Side-chain choices in a minibinder against a lipocalin-like protein

The target is a lipocalin-like domain-containing protein from Flavobacteriaceae: MKVLTTVLFMSFAILSTSCGNDDGNSNESTNGSFTAKINGTNYDAEFVNGFIVVLGTNISISGSEANGNNVVINFPTDAEAGDTFTVGGLQFIGSYDSNNGDGAVASEGTLTISAHDPEAKTVSGTFNFIAEPLASGGTSYNITEGRFSSSYDEL

The starting design is an 86-residue helical minibinder: MKERIEFAKEVAKEPKVAYESAMTLKYMFVKQAVLAKKAGELQKEDVDEVKRLSKKILAKVQNEFQRNDVTAKWNKAIEDAEHRLQ

Predicted starting complex, target first:
């Protein structure tokens, strides 16, 4: 059981890694934070997960709500603080999948890295994008005021 | 589109593909299909090649639950792209 178990297990493992009576407070990204506005409505992810993906080229950070809504951002693994990526190629991929089915993928937008520690495997930044559906009649989403902070795994 | 197809061919050579990598490739495909459709350049040959590659890539997602989930999401994206060709 890996899709749901992996998501919940990775979230639980990240939380468990940082919890305890030691000084885990210095690692704010263990629970992660992932917030935005989607078409003006607050989005505050309950689960934040990160992974190195696609032959090691990208970091993928997802922010999910308990109801199944999911925002995903991808950016280069070698990104450094201050880097800004525009939607294009493997530079910045953004998506929103609502719990009701159709997904939308960024057609334009930017992501800026605020901090990245490759040894600690933590990263944070801001983003905005307009996501467009491929399906006819699907919904477009304006994702604004995006902020994230997360750890990520190499798997 | 053709550059993303070449990248996906490299991923298809791996003995295993993580769920998150298969999802990232799906996002790349959807983005390229949306852009190609806007430009009037979405071609059947490219959609067919992505469909063929997706079968190879998805077969390499080891966990059955993960594989079924990402397969359904890929199939929806391919169906949407095929609809756009018509």
């Amino acid at each position: 059981m890996k899709v749901l178990t992996t998501v919940l297990f990775m979230s639980f493992a990240i939380l468990s890694t940082s919890c305890g009576n030691d000084d885990g407070n210095s690692n704010e990204s263990t629970n992660g934070s992932f917030t935005a506005k989607i078409n003006g409505t607050n989005y505050d992810a309950e689960f934040v997960n990160g992974f190195i993906v696609v032959l090691g080229t990208n970091i993928s950070i997802s922010g999910s709500e308990a109801n199944g809504n999911n925002v995903v951002i991808n950016f280069p693994t070698d990104a450094e603080a201050g880097d800004t990526f525009t939607v294009g190629g493997l530079q910045f991929i953004g998506s929103y999948d609502s719990n009701n089915g159709d997904g939308a993928v960024a057609s334009e937008g930017t992501l800026t890295i605020s901090a990245h520690d490759p040894e600690a495997k933590t990263v944070s930044g801001t983003f905005n994008f307009i996501a467009e559906p491929l399906a006819s009649g699907g919904t477009s989403y304006n994702i604004t005021e995006g902020r994230f902070s997360s750890s990520y795994d190499e798997l | 589109m053709k550059e993303r197809i070449e990248f996906a061919k490299e991923v298809a050579k791996e003995p295993k593909v993580a769920y998150e990598s298969a999802m990232t490739l799906k996002y790349m495909f959807v983005k390229q299909a949306v852009l190609a459709k806007k430009a009037g350049e979405l071609q059947k040959e490219d959609v067919d090649e992505v469909k063929r590659l997706s079968k190879k890539i998805l077969a390499k997602v080891q966990n059955e639950f993960q594989r079924n989930d990402v397969t359904a999401k890929w199939n929806k994206a391919i169906e949407d792209a095929e609809h756009r060709l018509q």

The binder lays helix 2 across a sheet on the target, where hydrophobic Val53, Ile93 and Val105 sit alongside polar Asn74, Ser95 and Asp97. Helix 1 meets the target loops carrying Val54, Leu55 and Leu90, while helix 4 reaches the loop around target Leu134. All structures and binding outcomes here are computed rather than measured. Each variant is compared with the current lead, which at first is the starting design.

1. What does Asn63→Trp do? Binder Asn63 sits in a loop and has no lasting contact with the target. Result: the edit is predicted to be very harmful. The binder can no longer be placed reliably on the target. No contact of Asn63 explains this, though a bulky ring may disturb the binder's own loop.

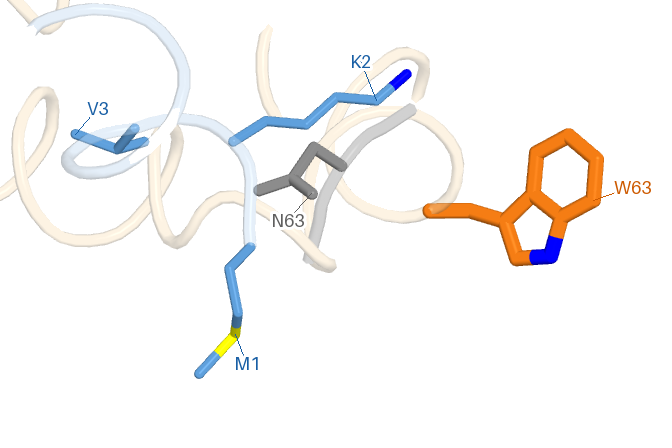
Asn63→Trp laid onto the earlier pose, with the old side chain in gray, the new one in orange and target Met1, Lys2 and Val3 in blue. Only one of the repeated predictions is pictured each time, with dashes for its possible hydrogen bonds; some don't hold up in repeat predictions, and the text doesn't count them.

2. How does Tyr27→Phe fare? In helix 2, binder Tyr27 rests against target Val72, Ile93 and Ser95 and hydrogen-bonds to Asp97. Result: this variant is predicted to bind far more weakly, and its position becomes uncertain. Phenylalanine lacks the hydroxyl, so it probably gives up the bond to Asp97 while offering nothing in exchange.

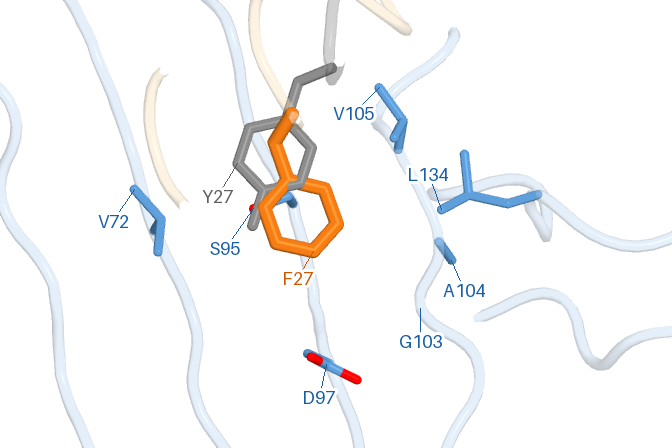
Tyr27→Phe among target residues including Val72, Ser95, Asp97 and Val105.

3. What follows from Ser21→Ala? Binder Ser21, in helix 2, touches target Val54 and hydrogen-bonds to its backbone. Result: the edit is expected to reduce affinity. Alanine only grazes target Val53, and the binder shifts. Its Lys73 gains contact with target Gly68 and Asp97, but its Phe7 leaves target Leu90, and its Val11 and Glu14 leave Leu55. Serine's close fit and hydrogen bond may together help hold the binder in register.

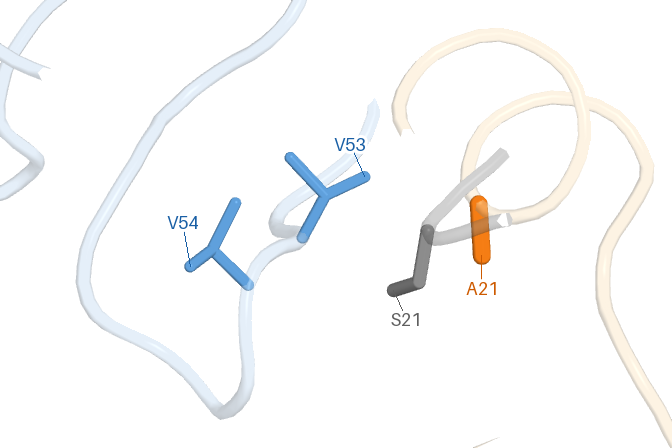
Ser21→Ala beside target Val53 and Val54.

4. What about Asp80→Val in helix 4? Binder Asp80 lies against target Leu134 and Ala135. Result: the variant is predicted to bind much worse, with no dependable bound arrangement. Valine might seem a natural partner for these hydrophobic residues, but its branched shape is less suited to helices and may upset the local packing.

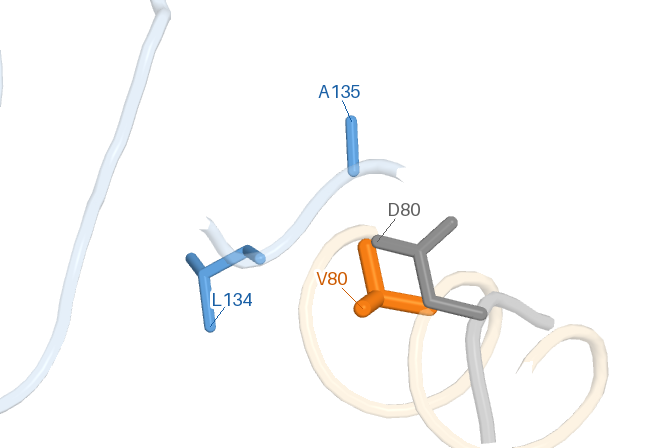
Asp80→Val next to target Leu134 and Ala135.

5. What happens with Tyr27→Trp? Binder Tyr27 contacts target Val72, Ile93 and Ser95 on the sheet and makes a hydrogen bond to Asp97. Result: the edit is expected to enhance affinity greatly, and this variant becomes the current lead. Trp27 spreads over target Ser95, Asp97, Gly103 and Val105. Binder Lys31 gains hydrogen bonds to the backbone of target Val87 and Phe92, binder Phe7 trades target Leu90 for Thr57, and binder Thr24 loses its bond to target Asn74. The broader ring probably covers enough of the sheet to outweigh the missing hydroxyl, which phenylalanine could not do.

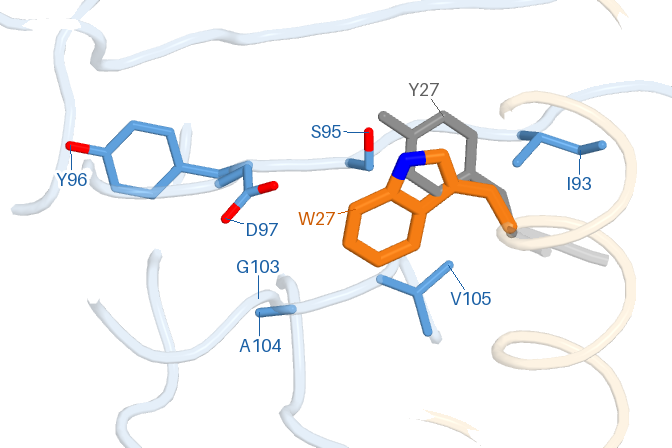
Tyr27→Trp with target residues including Ile93, Ser95, Asp97, Gly103 and Val105.

6. How does the design respond to Val30→Lys? Binder Val30, in helix 2, nestles against target Val105 and Leu134. Result: the edit is predicted to be strongly harmful, and no convincing complex emerges. The likely cost is pushing a long, charged side chain into a compact hydrophobic contact.

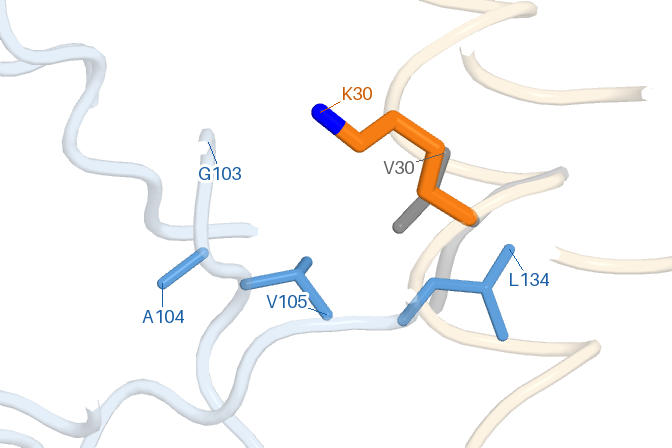
Val30→Lys laid onto the earlier pose, near target Gly103, Ala104, Val105 and Leu134.

7. What does Ser21→Phe bring? Binder Ser21 sits against target Val54, bonded to its backbone. Result: the variant is predicted to bind much more weakly and has no well-defined placement. The ring cannot make serine's hydrogen bond and is probably too large for a spot so near the target backbone.

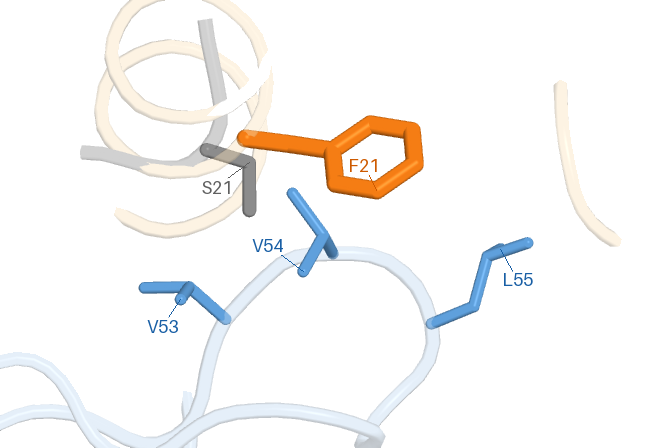
Ser21→Phe laid onto the earlier pose, beside target Val53, Val54 and Leu55.

8. What is the effect of Arg4→Leu? Binder Arg4, in helix 1, leans on target Leu90. Result: this variant is predicted to bind far more tightly and becomes the current lead, keeping Trp27. Binder Leu4 also meets target Leu90, now joined by binder Glu3 and Phe7, while binder Gln32 gains a hydrogen bond to the backbone of target Gly89. Replacing a long, charged side chain with a hydrophobic one plausibly lets this target loop settle against the binder.

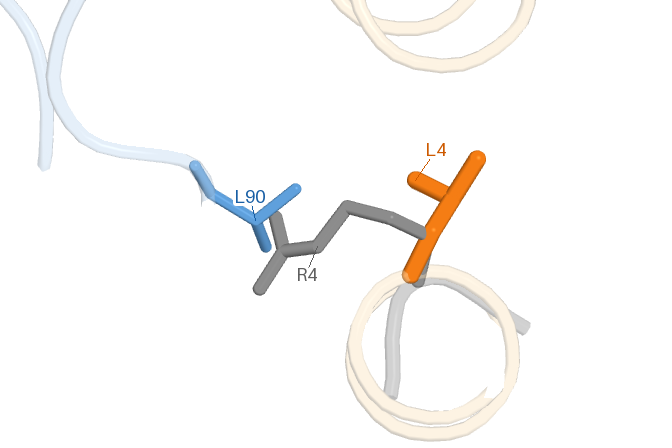
Arg4→Leu beside target Leu90.

9. Where does Lys31→Phe lead? From helix 2, binder Lys31 touches target Val105 and hydrogen-bonds to the backbone of Val87, Gly89 and Phe92. Result: the variant is predicted to bind worse. Phe31 contacts target Val87, Gly88, Ile93 and Val105, but binder Phe7 loses target Thr57, and binder Leu35 loses Val87 and Ser107. The new packing apparently cannot replace the hydrogen bonds that lysine's amine donates to the loop.

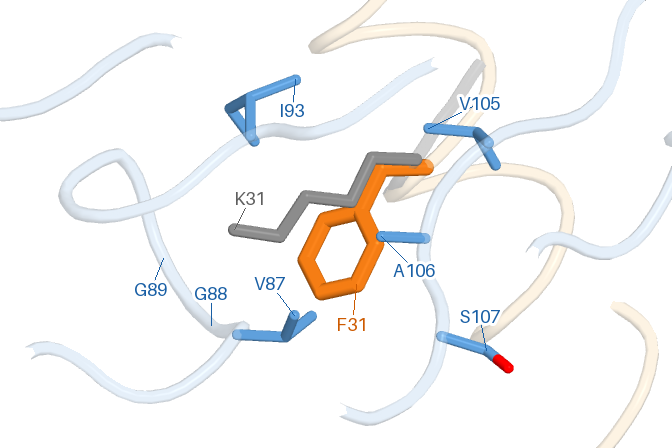
Lys31→Phe among target residues including Val87, Gly88, Gly89, Ile93 and Val105.

10. How does Val30→Glu compare? In the current lead, binder Val30 rests on target Val105. Result: the edit is expected to reduce affinity sharply. Glu30 finds no stable partner, and the binder moves. Its Glu3 gains contacts at target Gly89 and Leu90, and its Trp27 trades target Gly103 for Val72, while its Leu4 and Glu20 lose target Leu90 and Phe51, respectively. Together with the lysine variant, this suggests that position 30 needs a compact, nonpolar side chain.

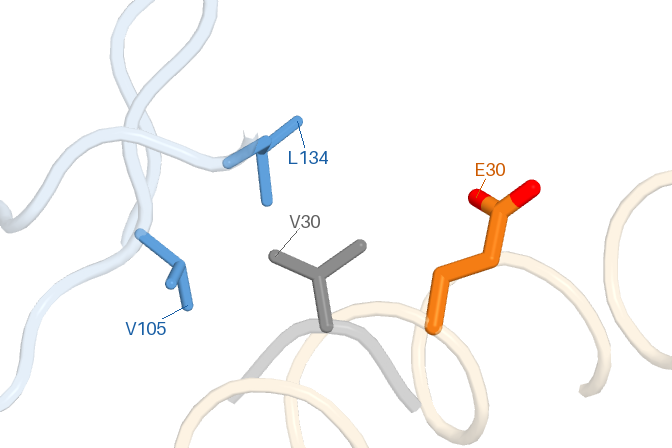
Val30→Glu near target Val105 and Leu134.

11. What comes of Gln32→Asp? Binder Gln32, in helix 2, touches target Leu90 and bonds to the backbone of Gly89. Result: the edit is predicted to be harmless but offers no gain, so the current lead stays. Asp32 makes no persistent target contact. Binder Trp27 picks up target Ala104, while binder Lys31 loses its bond to target Phe92 and binder Leu35 leaves Val87. The glutamine's contacts appear dispensable.

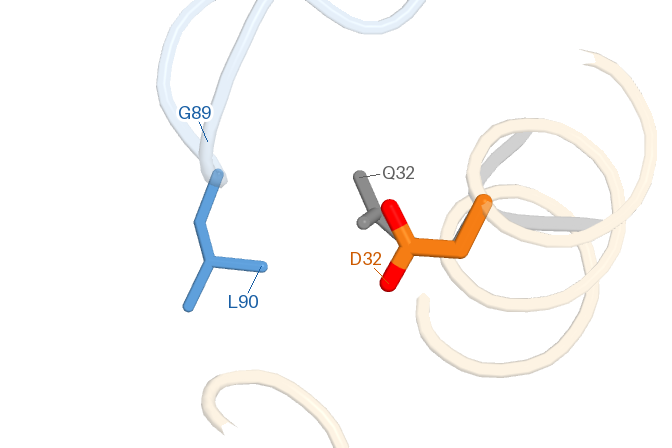
Gln32→Asp beside target Gly89 and Leu90.

12. What does Tyr19→Leu change? Binder Tyr19 belongs to helix 2 but does not consistently reach the target. Result: predicted binding is about the same, and the edit is not kept. Leucine does not engage the target either, which probably explains the indifference.

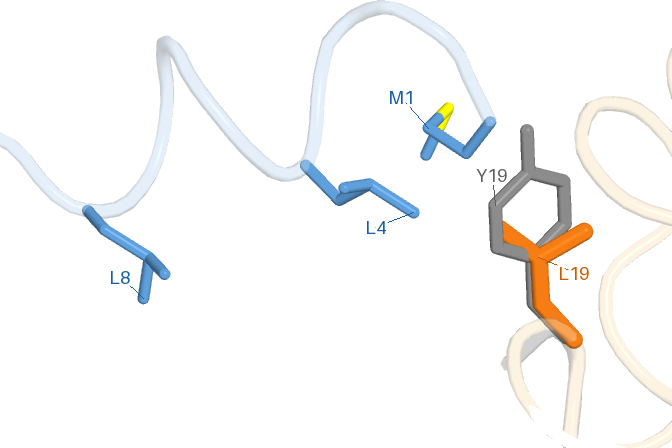
Tyr19→Leu with the target's Met1, Leu4 and Leu8.

13. How does Ser21→Thr play out? Binder Ser21 still touches target Val54 and hydrogen-bonds to its backbone. Result: the variant is predicted to bind far worse. Threonine retains both interactions, and the only contact lost is between binder Phe7 and target Leu55, which hardly explains so large a drop. The added methyl may strain a tight fit, so a hydroxyl alone does not seem sufficient here.

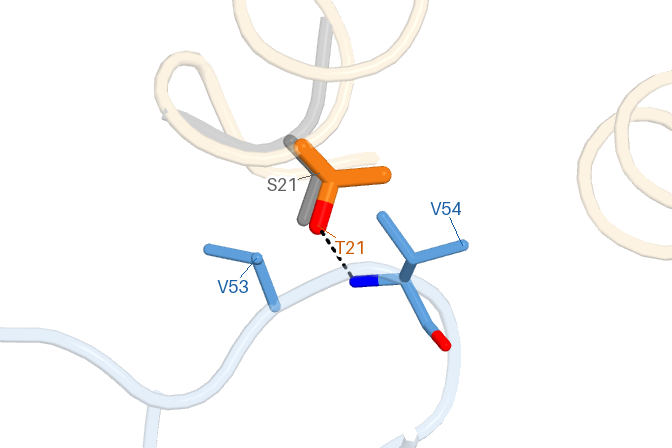
Ser21→Thr next to target Val53 and Val54.

14. What about Glu3→Asp in helix 1? Binder Glu3 lies against target Leu90. Result: the edit is predicted to be harmless, and the current lead is unchanged. Asp3 still reaches Leu90, suggesting that either acid serves. Binder Leu4 loses target Leu90 and binder Leu35 loses target Val87, so the earlier benefit of Leu4 may involve more than its direct contact.

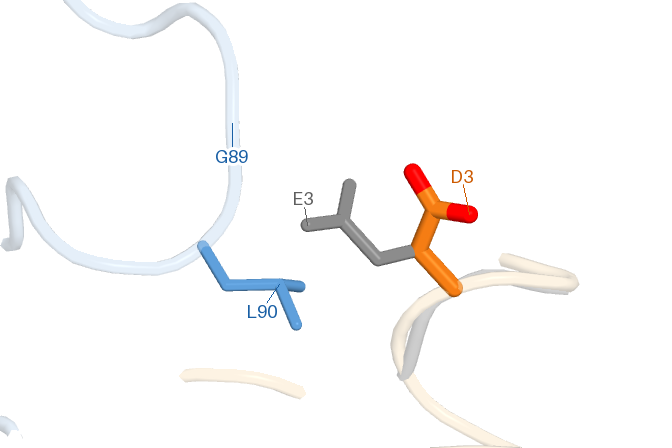
Glu3→Asp near target Gly89 and Leu90.

15. What happens with Arg84→Ala? Near the end of helix 4, binder Arg84 touches target Leu134 and hydrogen-bonds to the backbone of Leu134 and Ala135. Result: affinity is expected to stay about level, and the edit is not carried forward. Alanine merely brushes Leu134. Arginine's bonds may be worth little here because water can replace them at the edge of the interface.

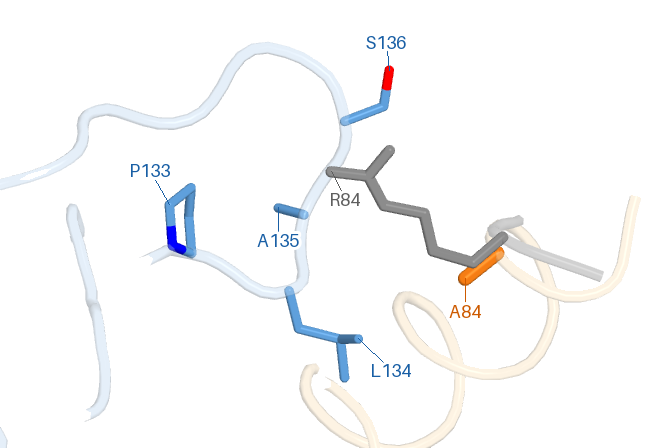
Arg84→Ala beside target Pro133, Leu134, Ala135 and Ser136.

16. How does Lys38→Tyr fare? Binder Lys38, in helix 2, contacts target Ser107 and forms a salt bridge with Glu132. Result: the edit is predicted to be very harmful. Tyrosine makes only glancing contact with Glu132, although binder Lys31 gains contact with target Ile93. Losing the charge pair is the likeliest cause.

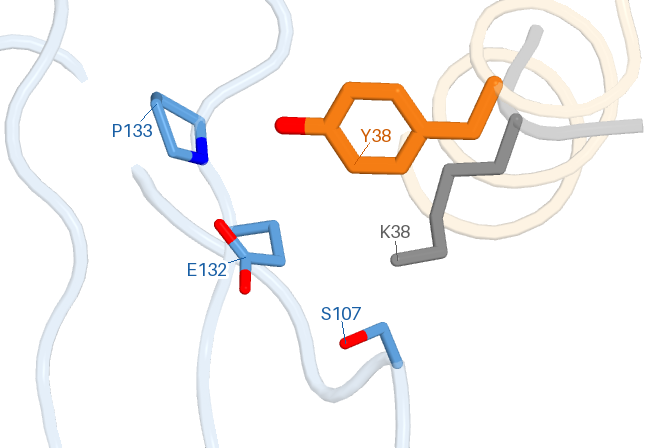
Lys38→Tyr near target Ser107, Glu132 and Pro133.

The best design overall carries Arg4→Leu + Tyr27→Trp, has a confidently modelled interface and is predicted to bind far more tightly than the start: MKELIEFAKEVAKEPKVAYESAMTLKWMFVKQAVLAKKAGELQKEDVDEVKRLSKKILAKVQNEFQRNDVTAKWNKAIEDAEHRLQ

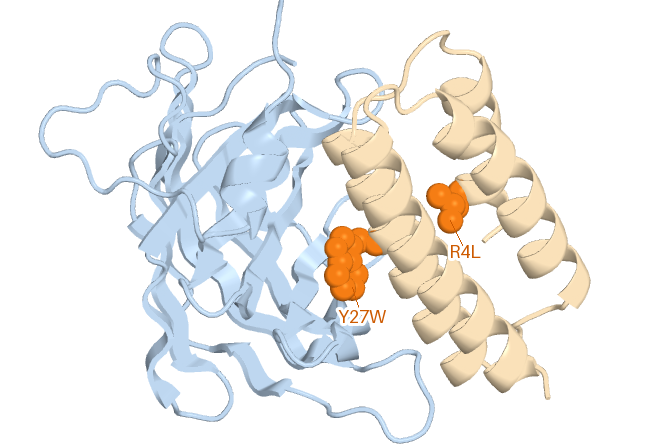
The final complex, with the target in pale blue, the binder in pale orange and the side chains from Arg4→Leu + Tyr27→Trp as orange spheres.

What does this target want from a binder? The predictions favor an interface carried by helix 2, with a broad tryptophan at binder position 27 covering the sheet and a compact, nonpolar valine at 30 against target Val105. Around that center they favor specific polar partners on the binder: serine at 21 for the backbone of target Val54, lysine at 31 for the target loop from Val87 to Phe92, and lysine at 38 opposite target Glu132. On helix 1, they prefer leucine to arginine at position 4, near target Leu90.

The predictions disfavor charge at binder position 30, phenylalanine at 27, aromatic replacements for Lys31 or Lys38, and every substitute tried for Ser21, even threonine. They also favor Asn63 over tryptophan and Asp80 over valine, for less obvious reasons. Binder positions 3, 19, 32 and 84 each tolerate the one edit tried, so a hydrogen bond in a model, like those at 32 and 84, does not by itself make a residue essential.